# A helical minibinder against Cse2/CasB

## The starting interface

The starting design was a 67-residue minibinder that laid its first helix along the type I-E CRISPR-associated protein Cse2/CasB from Beijerinckiaceae. All structures here were computed, and every outcome is a prediction drawn from a modelled interface, not a measurement.

Target sequence: MTQLDAPEQTASPEEERGIGFALVNEVRGLLNAERRGDLAELRRLDPDQPQAPAFFRILARVAPEAGVESMRRYAHYLRILALNPDALSNDRLGAVMAAAGLSESRVQRMLTARGESLHDQLRLIARRLANAGNVPWSGFRDLLLTTDEDKVERKRMMIARDYWRALDRQQSQS

Starting binder sequence: HHPSNLTPAQMIDLENERDDVLDQLMGAMLKYNNARHAGDEAEAARQLARQAEVERELARVRAKMAQ

The predicted pose of the binder on its target:
């Protein structure tokens, strides 16, 4: 009760990774328990006002000390994970986007987007990948949960390398 | 003096490698859990072997980072 206004705890990079995997496990757990209503709540989250019981039940288990900004990041991520939990994979996001046929201009827009534009681009791409049956959880985690700006820029570079490398391989297959 | 200490760029490259290997480990763990839920014992055994392989790779990367 007295901790409602407690300062936000900032997760270390290792904690961010652990929280990310815990969120993937929570969504898989809902799928395995056939909690379709909870999954639907997560898919329709408004990250600016994430007033869904399923969301707060997950946070109580995974990140009970999360502040408002961390909760927004987790809502953006859970919203994506819940699109097609059966399709969650540890494949590399760049390679998956190339395999799904996303154009160079689409991927470039995502890689240059920041702030709310990034969230919009990621939601668009995540829906495409969910429909294609392969949602690479780690790439979305890296872009949504990484708080260190230098680290997230390095993650973007690796995603770009993977995408254009995979695209080049497609051209070589004739 | 030969490098017993890593440069900042070398450490960043190793951190990226470690993070990638950790993601491979988590992926194998997730696939193991999925296989167990589905009753697919052959896939569960493959993912357990995959976890062991990835754990050895993680140890190699961590040893390099500790130089």

The early part of the helix faced basic target residues. Binder D19 formed salt bridges with target R17, K151 and K155, binder D20 with target R92, and binder D23 with target R17 and R141. Binder I12 and L22 rested against target R154 and R17, respectively, while binder R18 sat near the like charge of target K151.

Further along, binder M26 lay against target R17, F21 and W137, binder M29 against target F21, and binder L30 against target V24 and R28. Binder N34 hydrogen-bonded to target R28, and binder H37 met target N32.

## Along the contact helix

Step 1 introduced N16F and Q24P into the binder, and the modelled interface deteriorated sharply. N16 had made no steady contact and Q24 had only grazed target N90, yet the variant could not be placed confidently on the target. Proline lacks the backbone NH that a helix relies on and may have distorted this one, but the two mutations were not tested apart. The starting design remained the current lead.

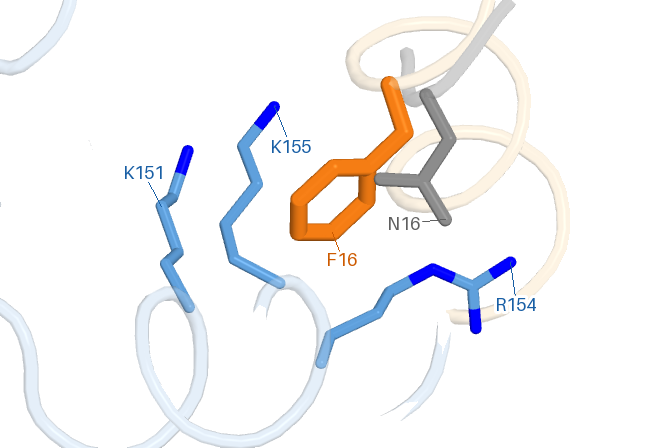
Binder N16F near target K151, R154 and K155, with the old side chain in gray, the new one in orange and target residues in blue. Throughout, dashed lines are the polar contacts of just the one model drawn; the text counts only contacts that most of the models share.

Step 2 paired L30E with N34W and brought a large deterioration. Binder L30 had covered target V24 and R28, and N34 had bonded to that arginine, whereas the variant had no reliable pose. A charge on a partly nonpolar surface, a bulky tryptophan, or both could have been responsible. Neither was kept.

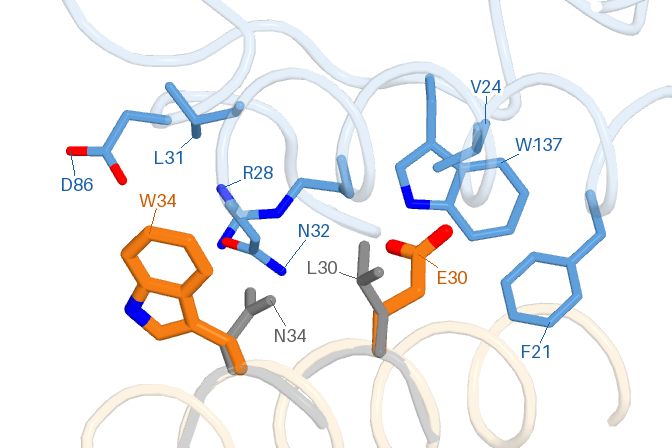
Binder L30E and N34W, laid onto the earlier design's pose, with target residues including F21, V24, R28, N32 and W137.

With D19N alone, in step 3, the modelled interface deteriorated severely, and the mutation was dropped. The aspartate had paired with target R17, K151 and K155, and without it the binder's placement became uncertain. Asparagine has nearly the same shape but is neutral, which suggested that this basic cluster called for a negative charge.

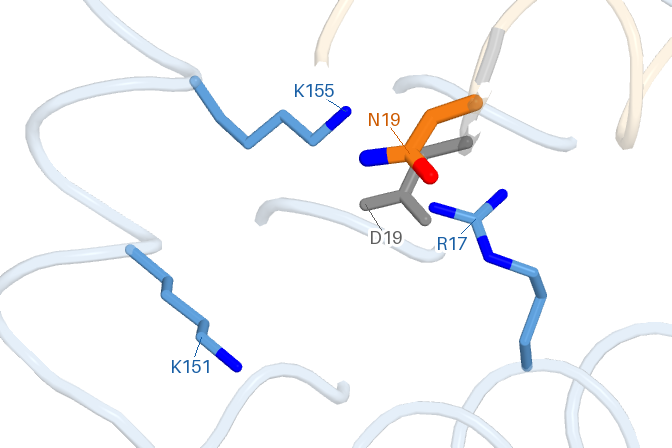
Binder D19N beside target R17, K151 and K155.

Step 4 tried N16D, and the modelled interface improved. Where the asparagine had lacked a steady partner, the aspartate formed a salt bridge with target R154. Another acid plausibly suited this basic region, and the variant became the current lead.

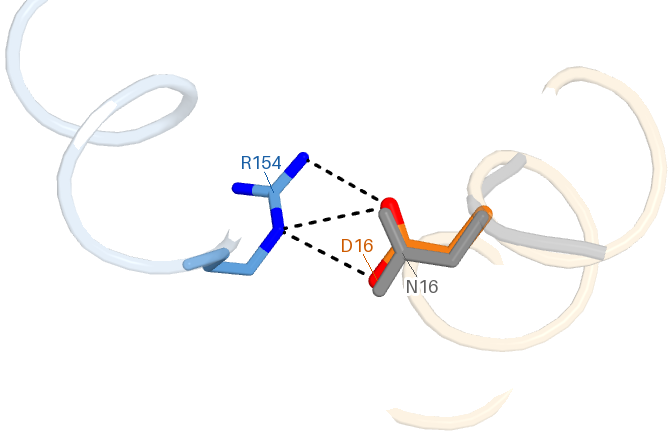
Binder N16D beside target R154.

## The aromatic patch and its polar surroundings

L30F, in step 5, improved the modelled interface and was carried forward. The phenylalanine kept leucine's contacts with target V24 and R28 and also reached F21, L88 and W137, so the larger ring appeared to fill a nonpolar patch more completely. Elsewhere, binder D16 settled against target R154, and binder D19 lost a backbone hydrogen bond to target R17.

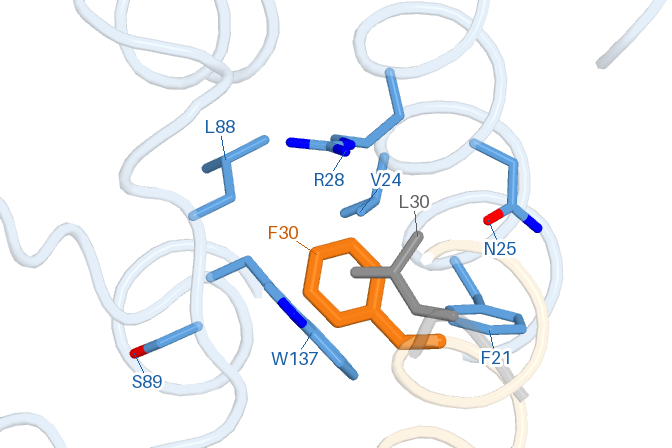
Binder L30F among target residues including F21, V24, R28, L88 and W137.

Step 6 lengthened a binder acid through D20E, with no appreciable effect. Both side chains formed a salt bridge with target R92, whose flexibility probably accommodated either length. The current lead kept D20.

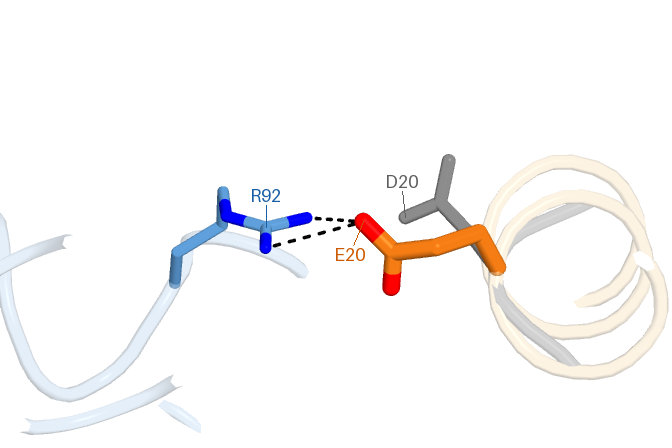
Binder D20E beside target R92.

Step 7 combined M26E and H37Y, and the result was an improved modelled interface. Methionine had simply rested on target R17, F21 and W137. Glutamate stayed against F21 while forming salt bridges with target R17 and R141 and a hydrogen bond to W137, apparently a good match for a site where aromatic rings met arginines. Tyrosine kept histidine's contact with target N32 and added a hydrogen bond to its backbone.

In the same variant, binder D19 traded its packing against target R17 for a backbone hydrogen bond, and binder N34 lost its bond to target R28. Both mutations entered the current lead, although this step could not divide the credit between them.

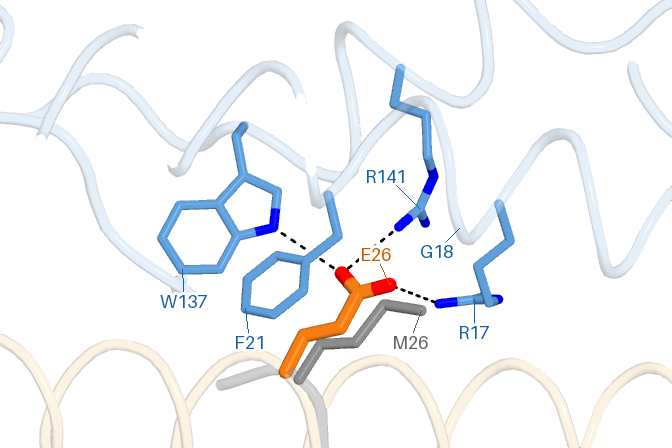
Binder M26E with target R17, G18, F21, W137 and R141.

Q24K and M29Y, in step 8, left the modelled interface much as it was. Lysine brushed target N90 as lightly as glutamine had, and tyrosine took over methionine's contact with target F21. Neither found a new partner, and neither was retained.

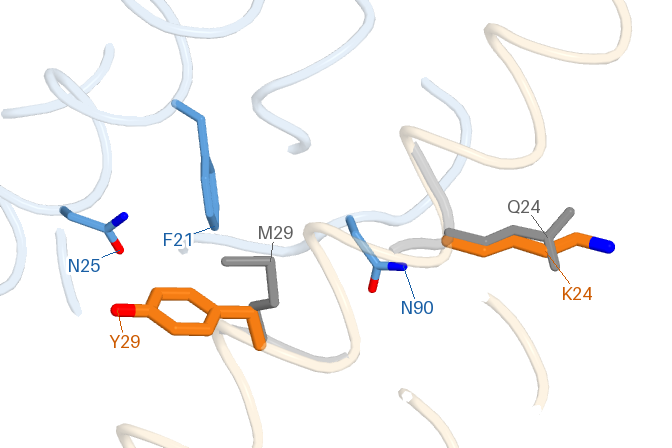
Binder M29Y and Q24K with target F21, N25 and N90.

In step 9, Y37F made little difference. The ring still lay against target N32, but the hydrogen bond to its backbone disappeared with the hydroxyl group. That bond therefore seemed to contribute little, and was an unlikely explanation for the gain in step 7. The current lead kept Y37.

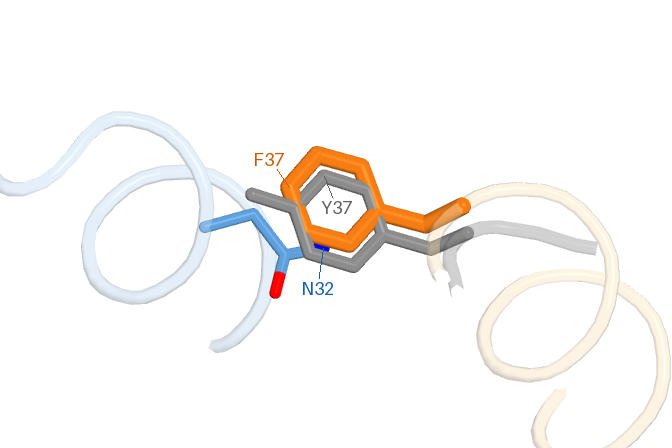
Binder Y37F beside target N32.

## The basic surface

Step 10 replaced two binder acids through D19Y and D20M, and the modelled interface deteriorated. Tyrosine preserved the backbone hydrogen bond to target R17 but gave up the salt bridges with K151 and K155. Methionine lost the bridge to target R92 and only skimmed R92 and M158. Binder R18 was no longer close to target K151, but any relief from repulsion seemed too small to offset the lost charge pairs. Both aspartates stayed.

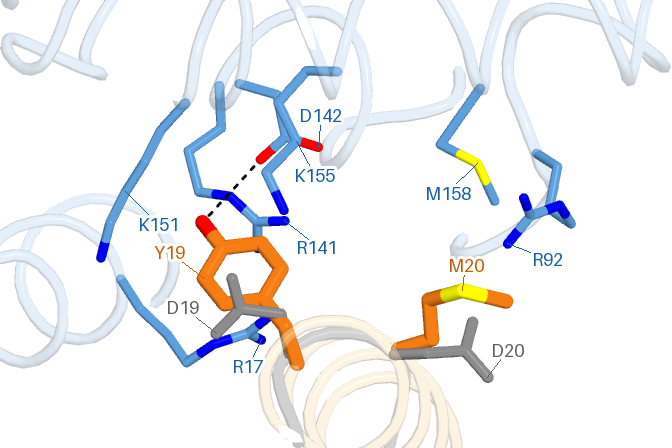
Binder D19Y and D20M with target residues including R17, R92, K151, K155 and M158.

The modelled interface held steady under I12W in step 11. Tryptophan leaned on target R154 as isoleucine had, while that arginine's salt bridge shifted from binder D16 to binder E15. The added bulk offered no evident advantage and was not adopted.

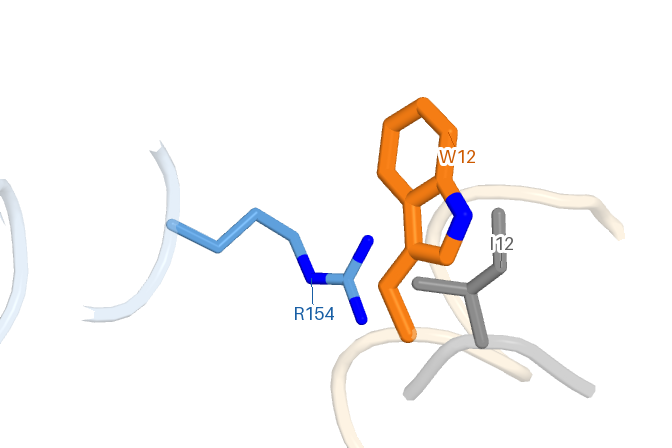
Binder I12W beside target R154.

Step 12 revisited D20E, now on a lead containing E26 and Y37, and again the outcome was about level. The salt bridge with target R92 survived the exchange, and D20 remained in the binder.

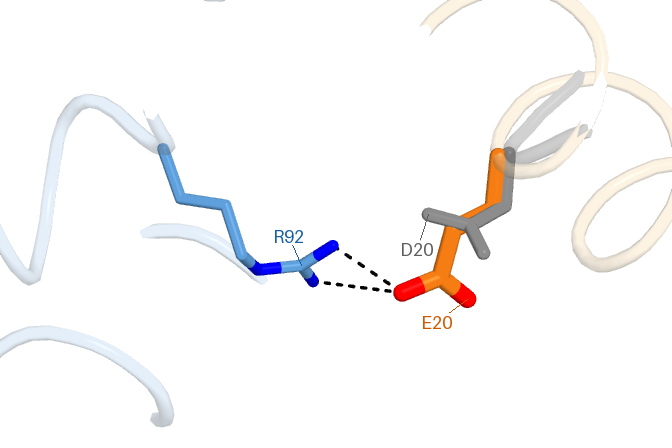
Binder D20E with target R92.

Under I12T and E26M, in step 13, the modelled interface deteriorated. Threonine maintained the contact with target R154. The restored methionine lay against target R17, F21 and W137 but could not make glutamate's salt bridges or hydrogen bond. Binder F30 also lost touch with target W137, while binder D19 regained packing against target R17. Together with step 7, this pointed toward glutamate as the preferred residue at binder position 26, although neither step isolated it. The pair was discarded.

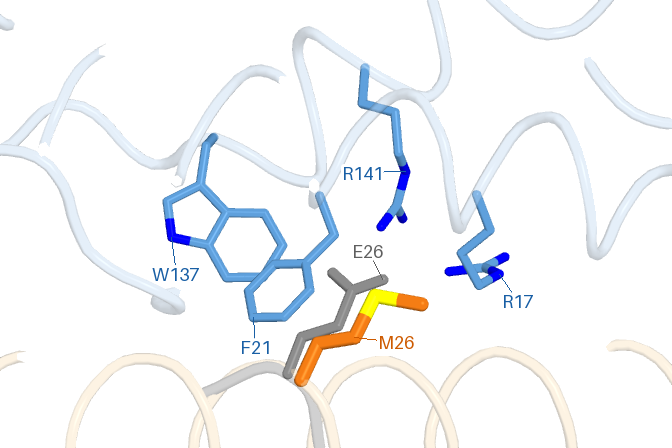
Binder E26M with target R17, F21, W137 and R141.

Step 14 tested I12M, which performed about as well as the current lead and did not replace it. Methionine, like isoleucine, rested on target R154, and binder D13 gained a salt bridge with that arginine. Binder position 12 appeared to accept quite different shapes.

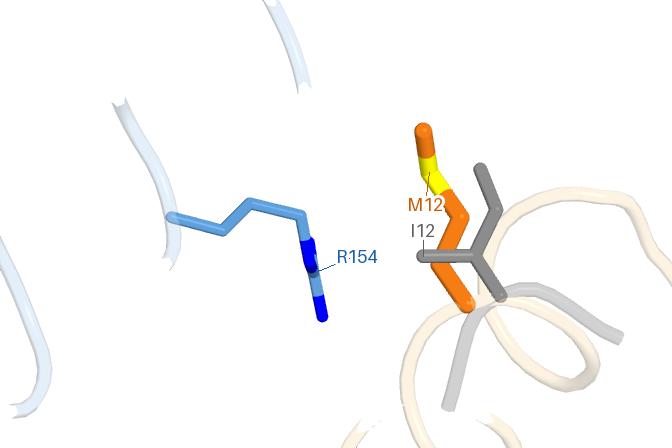
Binder I12M beside target R154.

Step 15 removed a side chain through D16G, leaving the modelled interface essentially unchanged. The salt bridge with target R154 vanished, and glycine made no steady contact in its place. The contacts did not explain why aspartate had helped in step 4 yet was dispensable here. It may have mattered less once the intervening mutations were present. D16 was retained.

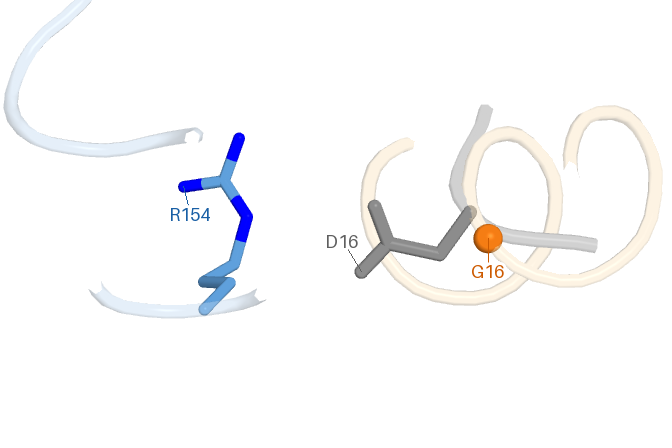
Binder D16G beside target R154.

## The helix flanks and the lysine pair

M29K and N33L, in step 16, produced no clear change and were not carried forward. Lysine lay against target F21 as methionine had, presumably through its hydrocarbon stem, and leucine made fuller contact with target N25 than asparagine had. Binder N34 recovered its hydrogen bond to target R28, while binder Y37 gained contact with that arginine and lost its bond to the backbone of target N32.

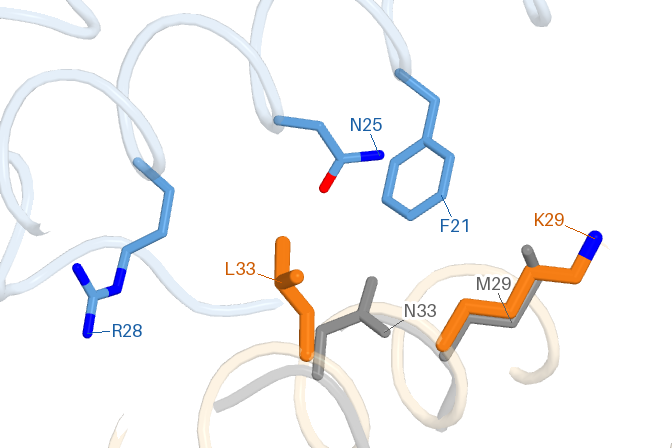
Binder N33L and M29K with target F21, N25 and R28.

Step 17 introduced D19E, and the modelled interface stayed comparable. Glutamate preserved the backbone hydrogen bond to target R17 and the salt bridges with K151 and K155, adding a bridge to R17 and packing against K151. Binder R18 also ceased to sit near target K151. Alongside steps 3 and 10, this suggested that charge mattered more than length at binder position 19. The current lead kept D19.

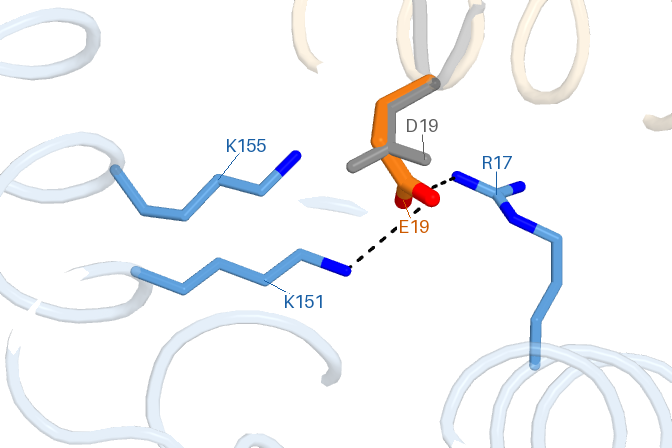
Binder D19E beside target R17, K151 and K155.

N34G, in step 18, had a roughly neutral effect and was not kept. In the current lead the asparagine made only glancing contact with target R28, as did the glycine, so there was probably little to lose.

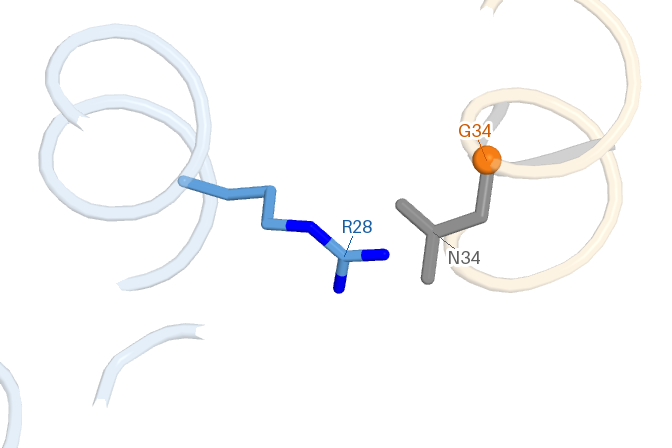
Binder N34G beside target R28.

## The whole interface

The best design was the lead established in step 7, carrying N16D, M26E, L30F and H37Y. Its modelled interface was confidently predicted and greatly improved over the start. The first helix supplied nearly all the contacts, with binder R62 on the second helix forming a salt bridge to target E14.

Final binder sequence: HHPSNLTPAQMIDLEDERDDVLDQLEGAMFKYNNARYAGDEAEAARQLARQAEVERELARVRAKMAQ

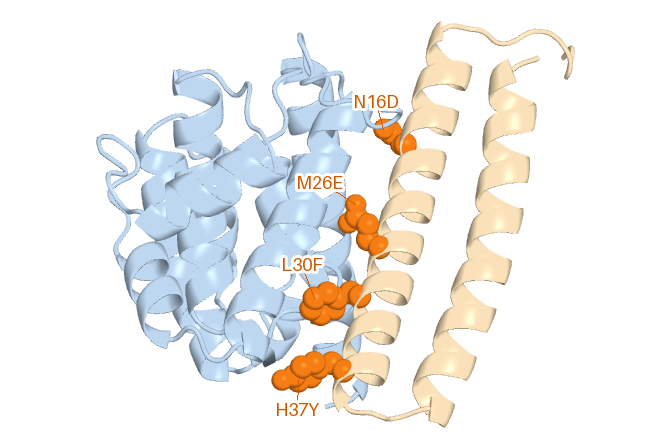
The final complex, with the target in pale blue, the binder in pale orange and side chains that differ from the start as orange spheres.

The predictions favored a helix that presented acids to the target's basic surface and a large nonpolar side chain to its aromatic patch. The clearest preferences on the binder were aspartate or glutamate at position 19, facing target K151 and K155, and phenylalanine at 30, among target F21, V24, R28, L88 and W137. Glutamate at binder position 26, reaching target R17, R141 and W137, was also favored, on the evidence of paired mutations.

Elsewhere on the binder, either acid served at position 20, and D23 bridged target R17 and R141 but was never varied. Aspartate at 16 helped early and was later dispensable, while tyrosine and phenylalanine were comparable at 37. Positions 12, 29, 33 and 34 each tolerated substitution without gain.

The predictions argued most directly against neutralizing binder position 19. From paired mutations, they also cautioned against removing the acid at 20 or 26, placing an acid at 30 alongside tryptophan at 34, and putting proline within the contact helix.